HC and LC changes in an antibody Fv against ClpX

The target is ClpX, the ATP-binding subunit of the ATP-dependent Clp protease, here from Bacteroidota; the chain modelled may be only one domain of it. ClpX unfolds proteins and feeds them to the ClpP protease.

Target sequence: MPVLTYLHPLDRKALRTILTEPKNALVKQYHKLFDLDGVKLKIEDEVLDYIVDTSIEYKLGARGLRSICEAIMVDAMYETPSQAKKSLVIKLDYAKKKIDKFTGILAASA

The binder is an antibody Fv with a heavy chain (HC) and a light chain (LC), each numbered sequentially from its first residue.

Starting design: VH: QVQLVQSGAEVKKPGASVKVSCKASGYNLNDYLMHWVRQAPGQGLEWMGETFDGDDDITYNEKFKGKATMTRDTSTSTAYMELSSLRSEDTAVYYCTIDENYYSPDFYWGQGTLVTVSS VL: DIVMTQTPLSLSVTPGQPASISCRSSQSLIIRRGDNMLEWYLQKPGQSPKLLIYKASNRISGVPDRFSGSGSGTDFTLKISRVEAEDVGVYYCFQDYRKPGTFGQGTKLEIK

Backbone model:
């Protein structure tokens, strides 16, 4: 039977598109949230890829993108109002720490 | 030790152009919001614009659109501001500055670059 | 553009006495979450400007506690409880609420 399972690359591209491209994409929502506080947000491309790959690895799908983004962003959003900072760059080492803590809990529960 | 070191003073004739440089040591410029500020002799400060990561995130004060062009060269960790069609009222000290962010708690200003426009 | 008006433009103070500088904006500087996007800078003679106060009332680390900022909306004040010789220079308020960001005219602080 020609059940060709190349959906992983297609799922990856689709998840990446969902994360960044629609008008209500999660990345755009976070840009707007930080903009309300006067903070310019940049998420490095390898972080976006890592978010998508994590969702695929743990079989969380498109809905998992929100939970993974929250794992990265919650501390920064909590801290920003009390500081002078006018920009935030989410780099891979920071994102990995936040995501690995989150996924470590998931793995331990399984 | 992180510093913003600007290019030296310039004397130009009206109608010429000048390119002020701002070299960051110990920084990846792509990570930082940078501003340019000018100060005419004996006068106050004036915000000229800001840059943050790439072409889509450059904001000029409308007063300086067409006069100033702000660029970055990440390979040399250097930012530039070019002023075209210089006039005597463009005589000023020009500062670059970066704001604190989550990865660097420090604020830095360049030492300033005096541009003098005289005939 | 938002106009920032400082008063006085010049201030001469005996060492040890307080100083007060006013800054008024042409429109409110309060963002949605309630912060006032107003900064205070000091430019000491021959130096680049240096940030003292952000969001109207928060001191930058290393700024002495004799400096305090207050106010909200359109009216802001920088106070120095006991002026010292090192406080000499020009003080600027700056709004970062709307682009272009704009400075006040500056207030020159001198020692009598």
């Amino acid at each position: 039977m020609p059940v060709l399972t190349y959906l992983h690359p297609l799922d990856r591209k689709a998840l990446r598109t969902i994360l960044t491209e629609p008008k209500n994409a999660l990345v755009k929502q976070y840009h707007k949230l930080f903009d309300l506080d006067g903070v310019k947000l940049k998420i490095e491309d390898e972080v976006l890829d890592y978010i998508v790959d994590t969702s695929i690895e743990y079989k969380l799908g498109a809905r998992g993108l929100r939970s993974i983004c929250e794992a990265i962003m919650v501390d920064a959003m909590y801290e920003t109002p009390s500081q002078a900072k006018k920009s935030l760059v989410i780099k891979l080492d920071y994102a990995k720490k936040k995501i690995d803590k989150f996924t470590g809990i998931l793995a331990a529960s399984a | 030790q992180v510093q913003l070191v600007q290019s030296g003073a310039e004397v130009k004739k009206p109608g010429a152009s000048v390119k002020v440089s701002c070299k960051a040591s110990g920084y990846n410029l792509n990570d930082y919001l940078m501003h340019w500020v000018r100060q005419a002799p004996g006068q106050g400060l004036e915000w000229m614009g800001e840059t943050f990561d790439g072409d889509d995130d450059i904001t000029y004060n409308e007063k300086f659109k067409g006069k100033a062009t702000m660029t970055r060269d990440t390979s040399t960790s250097t930012a530039y501001m070019e002023l075209s069609s210089l006039r005597s009222e463009d005589t000023a000290v020009y500062y670059c500055t970066i704001d604190e962010n989550y990865y660097s708690p420090d604020f830095y200003w360049g030492q300033g670059t005096l541009v003098t426009v005289s005939s | 553009d938002i106009v920032m008006t400082q008063t006085p433009l010049s201030l001469s103070v005996t060492p040890g006495q307080p100083a007060s500088i006013s800054c008024r904006s042409s429109q409110s500087l309060i963002i949605r979450r309630g912060d006032n996007m107003l900064e205070w800078y000091l430019q000491k003679p021959g130096q680049s400007p240096k940030l003292l106060i952000y969001k109207a009332s928060n001191r930058i680390s290393g700024v002495p506690d004799r400096f305090s900022g207050s106010g909200s909306g359109t009216d802001f004040t920088l106070k120095i409880s006991r002026v010292e010789a090192e406080d000499v220079g020009v003080y600027y308020c700056f709004q970062d609420y709307r682009k272009p960001g704009t400075f006040g005219q500056g207030t020159k602080l001198e020692i009598k």

Structures and binding outcomes alike are computed, each outcome being a prediction drawn from a modelled interface, and nothing here is measured.

In the starting model, HC faces the target's lysine-rich strands. HC Glu50 and Asp57 form salt bridges with target Lys40, HC Asp53 with Lys42 and HC Asp99 with Lys86, while HC Phe52 lies across Lys40, Lys42, Ser87 and Val89. LC covers the helical side: LC Ile31 and Arg33 meet target Asp37, LC Tyr54 rests on Gln83 and Ala84, and the LC Lys55 side chain hydrogen-bonds to the backbone of Pro81 and Gln83. LC Asp96 pairs with target Lys86.

The first variant is LC M37L, in CDR-L1. What M37L produces, where the target is concerned, is predicted to be essentially unaltered binding, so the parent sequence keeps Met37. Met37 only grazes target Asp37, and Leu37 only grazes Gly38. One greasy side chain replaces another at the margin, which probably explains the small effect. HC Phe107 loses its contact with target Ala84 in this model.

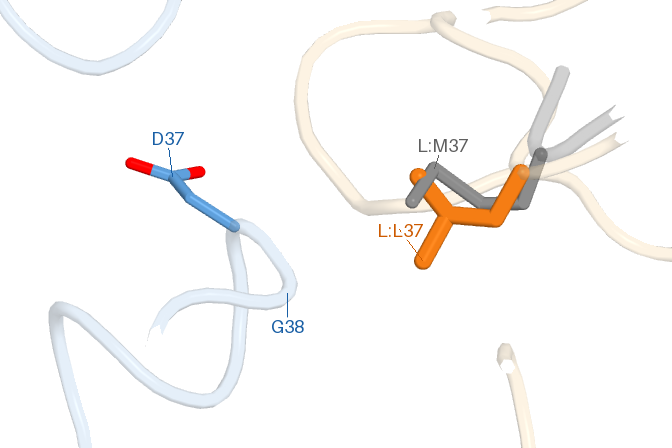
LC M37L near target Asp37 and Gly38, with the old side chain in gray, the new one in orange and the target in blue. These views use one predicted model apiece and draw its polar contacts as dashes; the text goes by what most predictions agree on, which may be fewer bonds.

Next is LC D35Y, also in CDR-L1. Binding to the target is what is examined for this variant, and the predicted result is a gain over the parent sequence, so Tyr35 is carried forward. Asp35 makes only slight contact with target Pro81; Tyr35 lies against both Pro81 and Ser82. A likely reason is that an aromatic ring suits a proline surface better than a small charged group does. The LC Arg32 side chain also gains a hydrogen bond to the backbone of target Leu33.

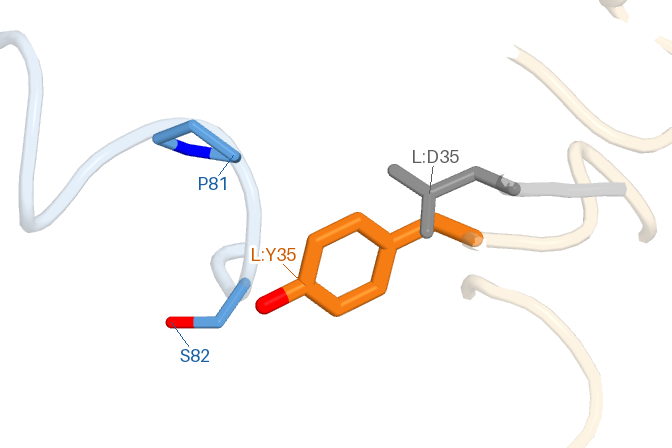
LC D35Y beside target Pro81 and Ser82.

HC D99E lengthens an acidic side chain in CDR-H3. Computationally, the binder carrying D99E binds about as well as the parent sequence, and Asp99 stays. Asp99 sits against target Lys86. Glu99 reaches further, touching Lys85 and Lys86 and hydrogen-bonding to Ser87 and to the backbone of Lys86 and Ser87. Yet LC Lys55 loses a hydrogen bond to the backbone of Thr80, which may offset part of the new contact.

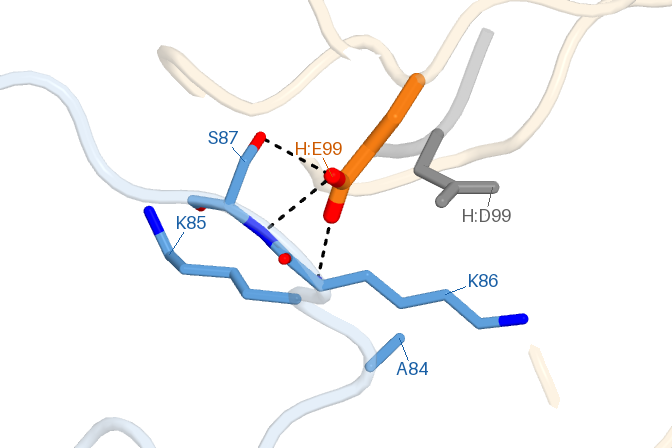
HC D99E near target Ala84, Lys85, Lys86 and Ser87.

LC I31F puts a ring in place of a branched aliphatic side chain in CDR-L1. When I31F is introduced, the complex with the target is predicted to be weaker, and Ile31 is kept. Ile31 sits firmly on target Asp37, whereas Phe31 touches Asp35, Leu36, Asp37 and Gly38 only lightly. Neighbouring LC Arg32 loses its salt bridge with Asp37 and its hydrogen bond to the backbone of Leu33. The larger ring probably fits this spot poorly.

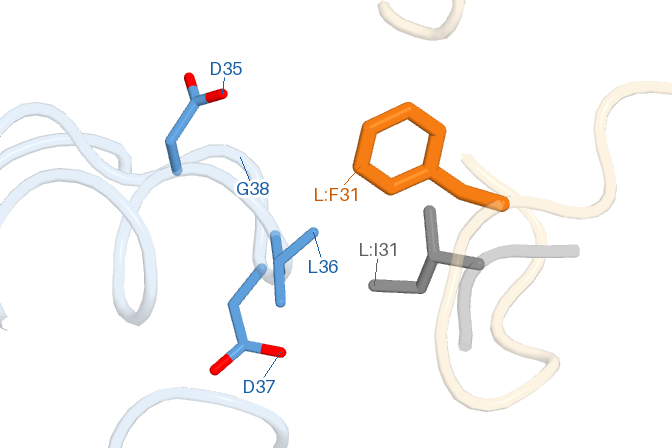
LC I31F near target Asp35, Leu36, Asp37 and Gly38.

LC Y54E changes a framework residue next to CDR-L2. Predicted affinity of the binder for the target following Y54E, with the parent sequence as reference, decreases, so Tyr54 remains. Tyr54 lies on target Gln83 and Ala84; Glu54 has only slight contact with Ala84. Losing the broad aromatic surface is the likely cost. HC Asp99 regains a salt bridge with Lys86 and LC Lys55 now contacts Ala84, but HC Phe107 leaves Ala84 and LC Arg32 gives up contacts at Leu33 and Leu36.

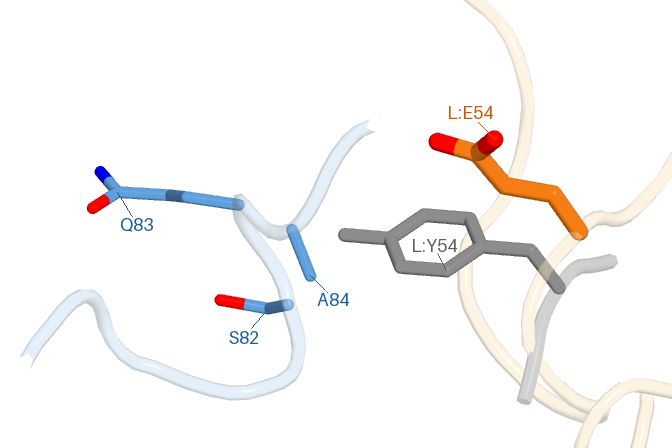
LC Y54E near target Ser82, Gln83 and Ala84.

LC R33F swaps a charged CDR-L1 side chain for an aromatic one. As a result of R33F, predicted affinity increases, and Phe33 joins Tyr35 in the parent sequence. Arg33 has a salt bridge with target Asp37 and also touches Pro81. Phe33 gives up that charge pair and settles on Tyr78 and Pro81, where a ring plausibly finds a better-matched, largely nonpolar surface. LC Ile31 now reaches Pro81 as well, and LC Arg32 exchanges its contacts at Leu33 and Leu36 for a hydrogen bond to the backbone of Met77.

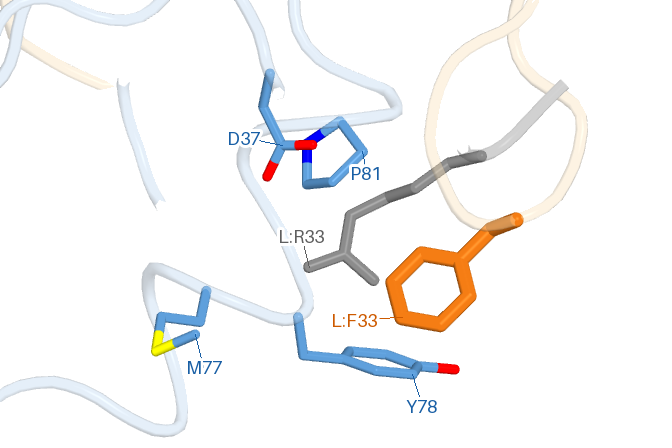
LC R33F near target Asp37, Met77, Tyr78 and Pro81.

HC D99E is tried again, now with LC Phe33 present. What D99E produces this time, where the target is concerned, is predicted to be weaker binding, and Asp99 stays. Glu99 makes the same added contacts as before, with Lys85, Lys86 and Ser87, and HC Tyr102 also gains contact with Lys91. These contacts look richer, not poorer, so they do not explain the loss.

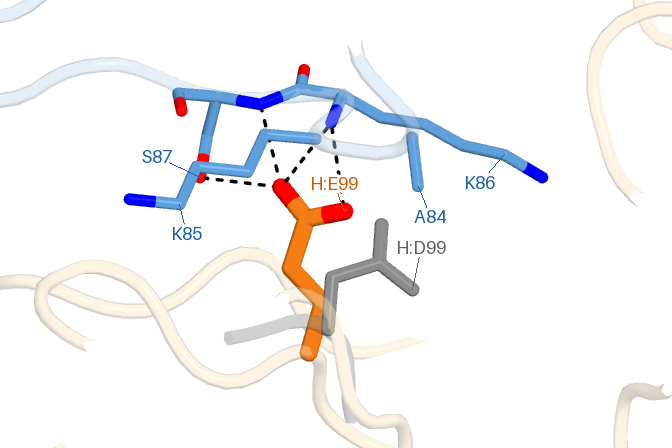
HC D99E in the parent carrying LC Phe33, near target Ala84, Lys85, Lys86 and Ser87.

LC K55E reverses a charge in CDR-L2. Binding to the target is what is examined for this variant, and the predicted result is a large loss relative to the parent sequence, which retains Lys55. The Lys55 side chain hydrogen-bonds to the backbone of target Thr80, Pro81 and Gln83 and lies against Pro81. The model gives no reliable placement for Glu55, so its new contacts cannot be read. A shorter side chain of opposite charge probably cannot replace what lysine does here.

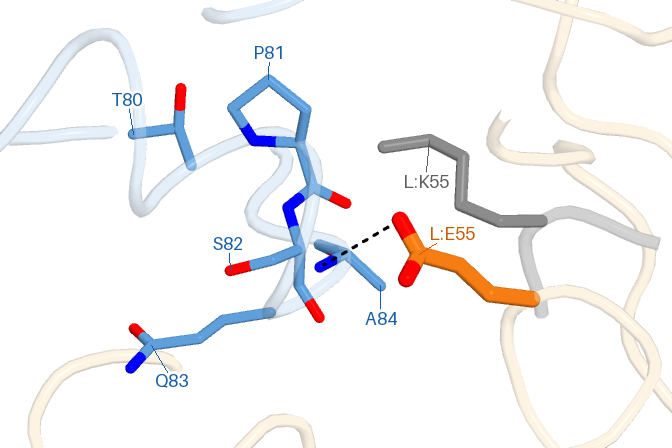
LC K55E near target Thr80, Pro81, Ser82, Gln83 and Ala84.

The next variant joins four changes, HC N30Q/D53Y and LC M37D/D96S. Computationally, the binder carrying them binds favorably compared with the parent sequence, and all four are carried forward. HC Gln30 merely brushes target Glu44. HC Asp53 has a salt bridge with Lys42; Tyr53 instead covers Lys42, Glu44 and Val89 and hydrogen-bonds to Glu44. LC Asp37 forms a salt bridge with Lys86, while LC Ser96 replaces Asp96's salt bridge to that lysine with a hydrogen bond. The broader reach of Tyr53 may help, but the four arrive together and none can be credited alone.

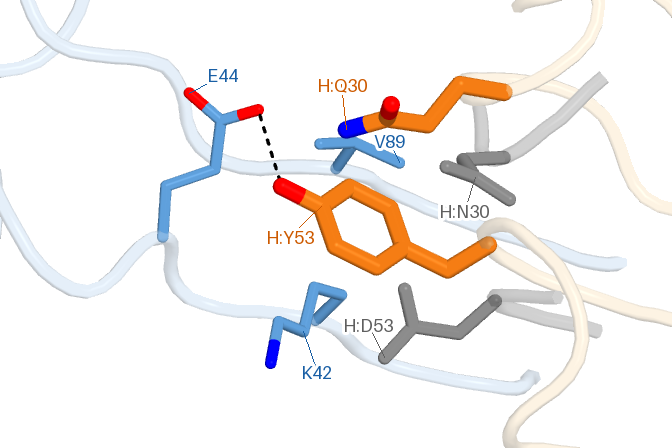
HC N30Q and D53Y near target Lys42, Glu44 and Val89.

LC R32N/Y35S/K55Y/Y97N alters four light-chain positions. When these changes are introduced, the complex with the target is predicted to be much weaker, and none is kept. Arg32 has a salt bridge with target Asp37 and a side-chain hydrogen bond to the backbone of Met77; Asn32 keeps only a hydrogen bond to Asp37. Ser35 barely meets Pro81, Tyr55 touches Pro81 and Gln83 without lysine's hydrogen bonds, and Asn97 has only faint contacts. Lost charge pairing at Asp37 is one plausible factor, though the individual costs cannot be separated.

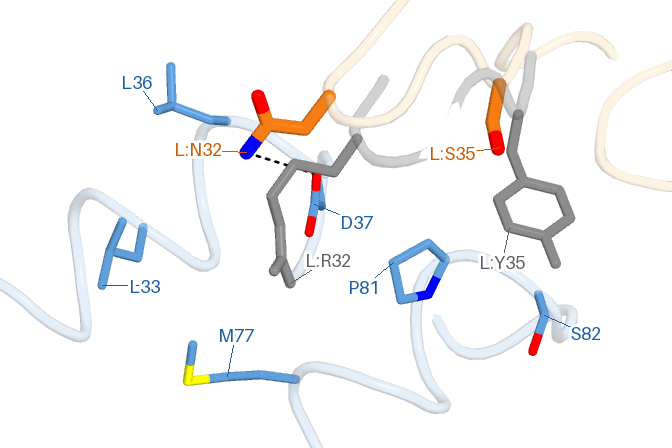
LC R32N and Y35S near target Leu33, Leu36, Asp37, Met77, Pro81 and Ser82.

HC Y53D/Y102P with LC Y35D/S96D restores three starting residues and adds a proline in CDR-H3. Predicted affinity for the target, with the parent sequence as reference, decreases sharply, so the parent is unchanged. HC Asp53 and LC Asp96 regain salt bridges with target Lys42 and Lys86. Against that, HC Tyr53's contacts with Glu44 and Val89 disappear, and LC Asp35 only skims Pro81 and Ser82. HC Pro102 rests on Ala84. The recovered charge pairs apparently do not make up for the lost aromatic contact, but the changes are not separated.

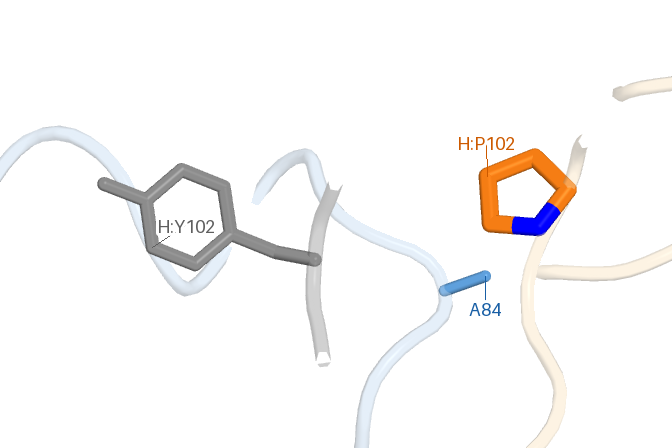
HC Y102P near target Ala84, with the old binder laid onto the new pose.

HC F52W/Y53D with LC I31S/F33R comes next. As a result of these changes, predicted affinity decreases, and the parent sequence stands. HC Trp52 covers the same target residues as Phe52: Lys40, Leu41, Lys42, Ser87 and Val89. HC Asp53 and LC Arg33 recover salt bridges with Lys42 and Asp37, but LC Ser31 has no steady contact where Ile31 meets Asp37 and Pro81. Serine is probably too small and polar for that place, though its share of the loss is unknown.

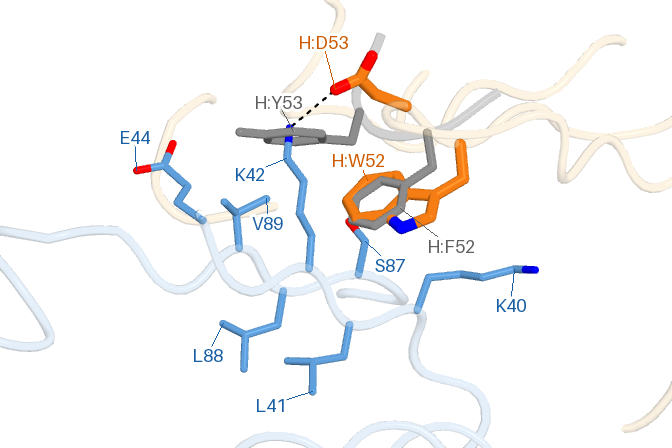
HC F52W and Y53D near target Lys40, Leu41, Lys42, Glu44, Ser87, Leu88 and Val89.

HC F52W/Y53W with LC I31Y/R32V follows. What this set produces, where the target is concerned, is predicted to be much weaker binding, and none of it is adopted. The model places none of the four new side chains reliably, so new contacts cannot be compared with old ones. Valine, being uncharged, cannot form Arg32's salt bridge with target Asp37, which may contribute.

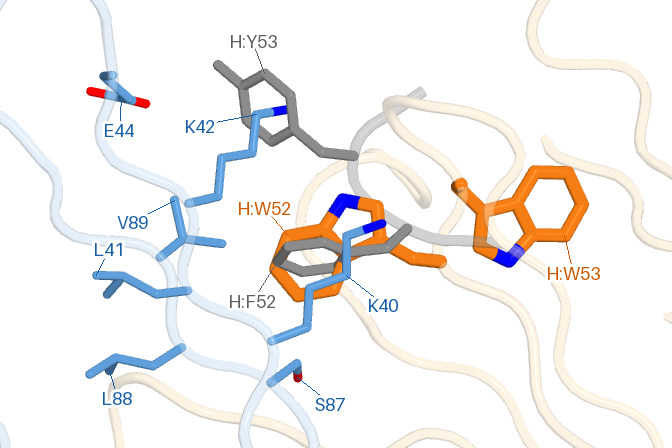
HC F52W and Y53W near target Lys40, Leu41, Lys42, Glu44, Ser87, Leu88 and Val89.

HC P105G is a single change in CDR-H3. Binding to the target is what is examined for this variant, and the predicted result is near parity with the parent sequence, which keeps Pro105. Neither Pro105 nor Gly105 has a steady contact with the target, consistent with the small effect.

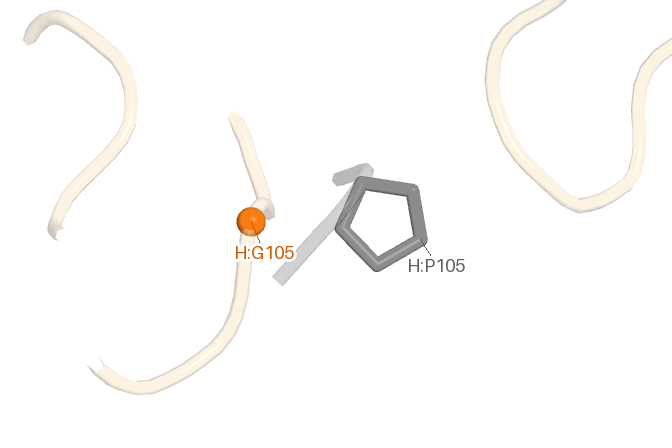
HC P105G, with no target residue close enough to be drawn.

HC Y102E introduces an acid in CDR-H3. Computationally, the binder carrying Y102E binds comparably to the parent sequence, and Tyr102 stays. Tyr102 only lightly touches target Gln83, Lys85 and Leu88, while Glu102 forms a salt bridge with Lys85. The new charge pair may simply offset the contacts given up.

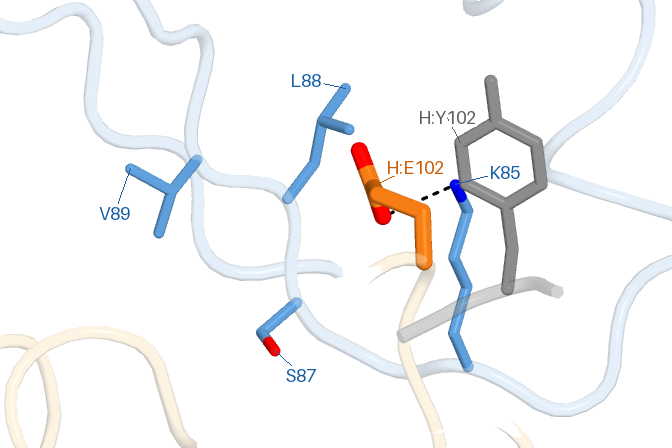
HC Y102E near target Lys85, Ser87, Leu88 and Val89, with the old binder laid onto the new pose.

The overall best is therefore the parent sequence carrying HC N30Q/D53Y and LC R33F/D35Y/M37D/D96S. It is predicted to bind far better than the starting design, with a confidently modelled interface.

Best design: VH: QVQLVQSGAEVKKPGASVKVSCKASGYNLQDYLMHWVRQAPGQGLEWMGETFYGDDDITYNEKFKGKATMTRDTSTSTAYMELSSLRSEDTAVYYCTIDENYYSPDFYWGQGTLVTVSS VL: DIVMTQTPLSLSVTPGQPASISCRSSQSLIIRFGYNDLEWYLQKPGQSPKLLIYKASNRISGVPDRFSGSGSGTDFTLKISRVEAEDVGVYYCFQSYRKPGTFGQGTKLEIK

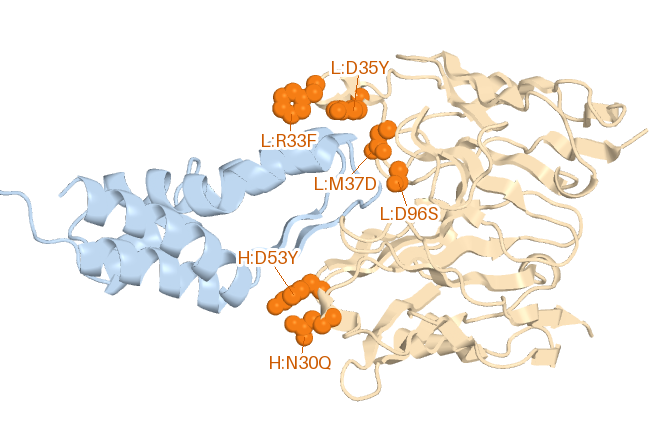
The whole final complex, with the target in pale blue, the binder in pale orange and the side chains that differ from the start as orange spheres.

For this target, the predictions favor aromatic side chains on the light chain's helical side: Phe33 on target Tyr78 and Pro81, and Tyr35 on Pro81 and Ser82, each supported by a single change. Tyr54 should stay aromatic, since glutamate there is predicted to weaken binding. Ile31 is best kept: phenylalanine alone is unfavorable, and serine and tyrosine appear only in weaker combinations. Lys55 calls for its long, positively charged side chain, and glutamate is the change to avoid most clearly. Arg32 looks valuable for pairing with target Asp37, though its replacements were never tested alone.

On the heavy chain, Glu50 and Asp57 offer the negative charge that target Lys40 invites, an inference from contacts because neither was varied. Phe52 spans the strands, and tryptophan there appears only in weaker combinations. Tyr53 seems preferable to aspartate, again only from combined changes. Asp99 is the safer acid, since glutamate is neutral in one parent and weaker in another. Positions 102 and 105 tolerate the single changes tried. Added salt bridges or hydrogen bonds are not enough by themselves: several variants gain them without any predicted improvement.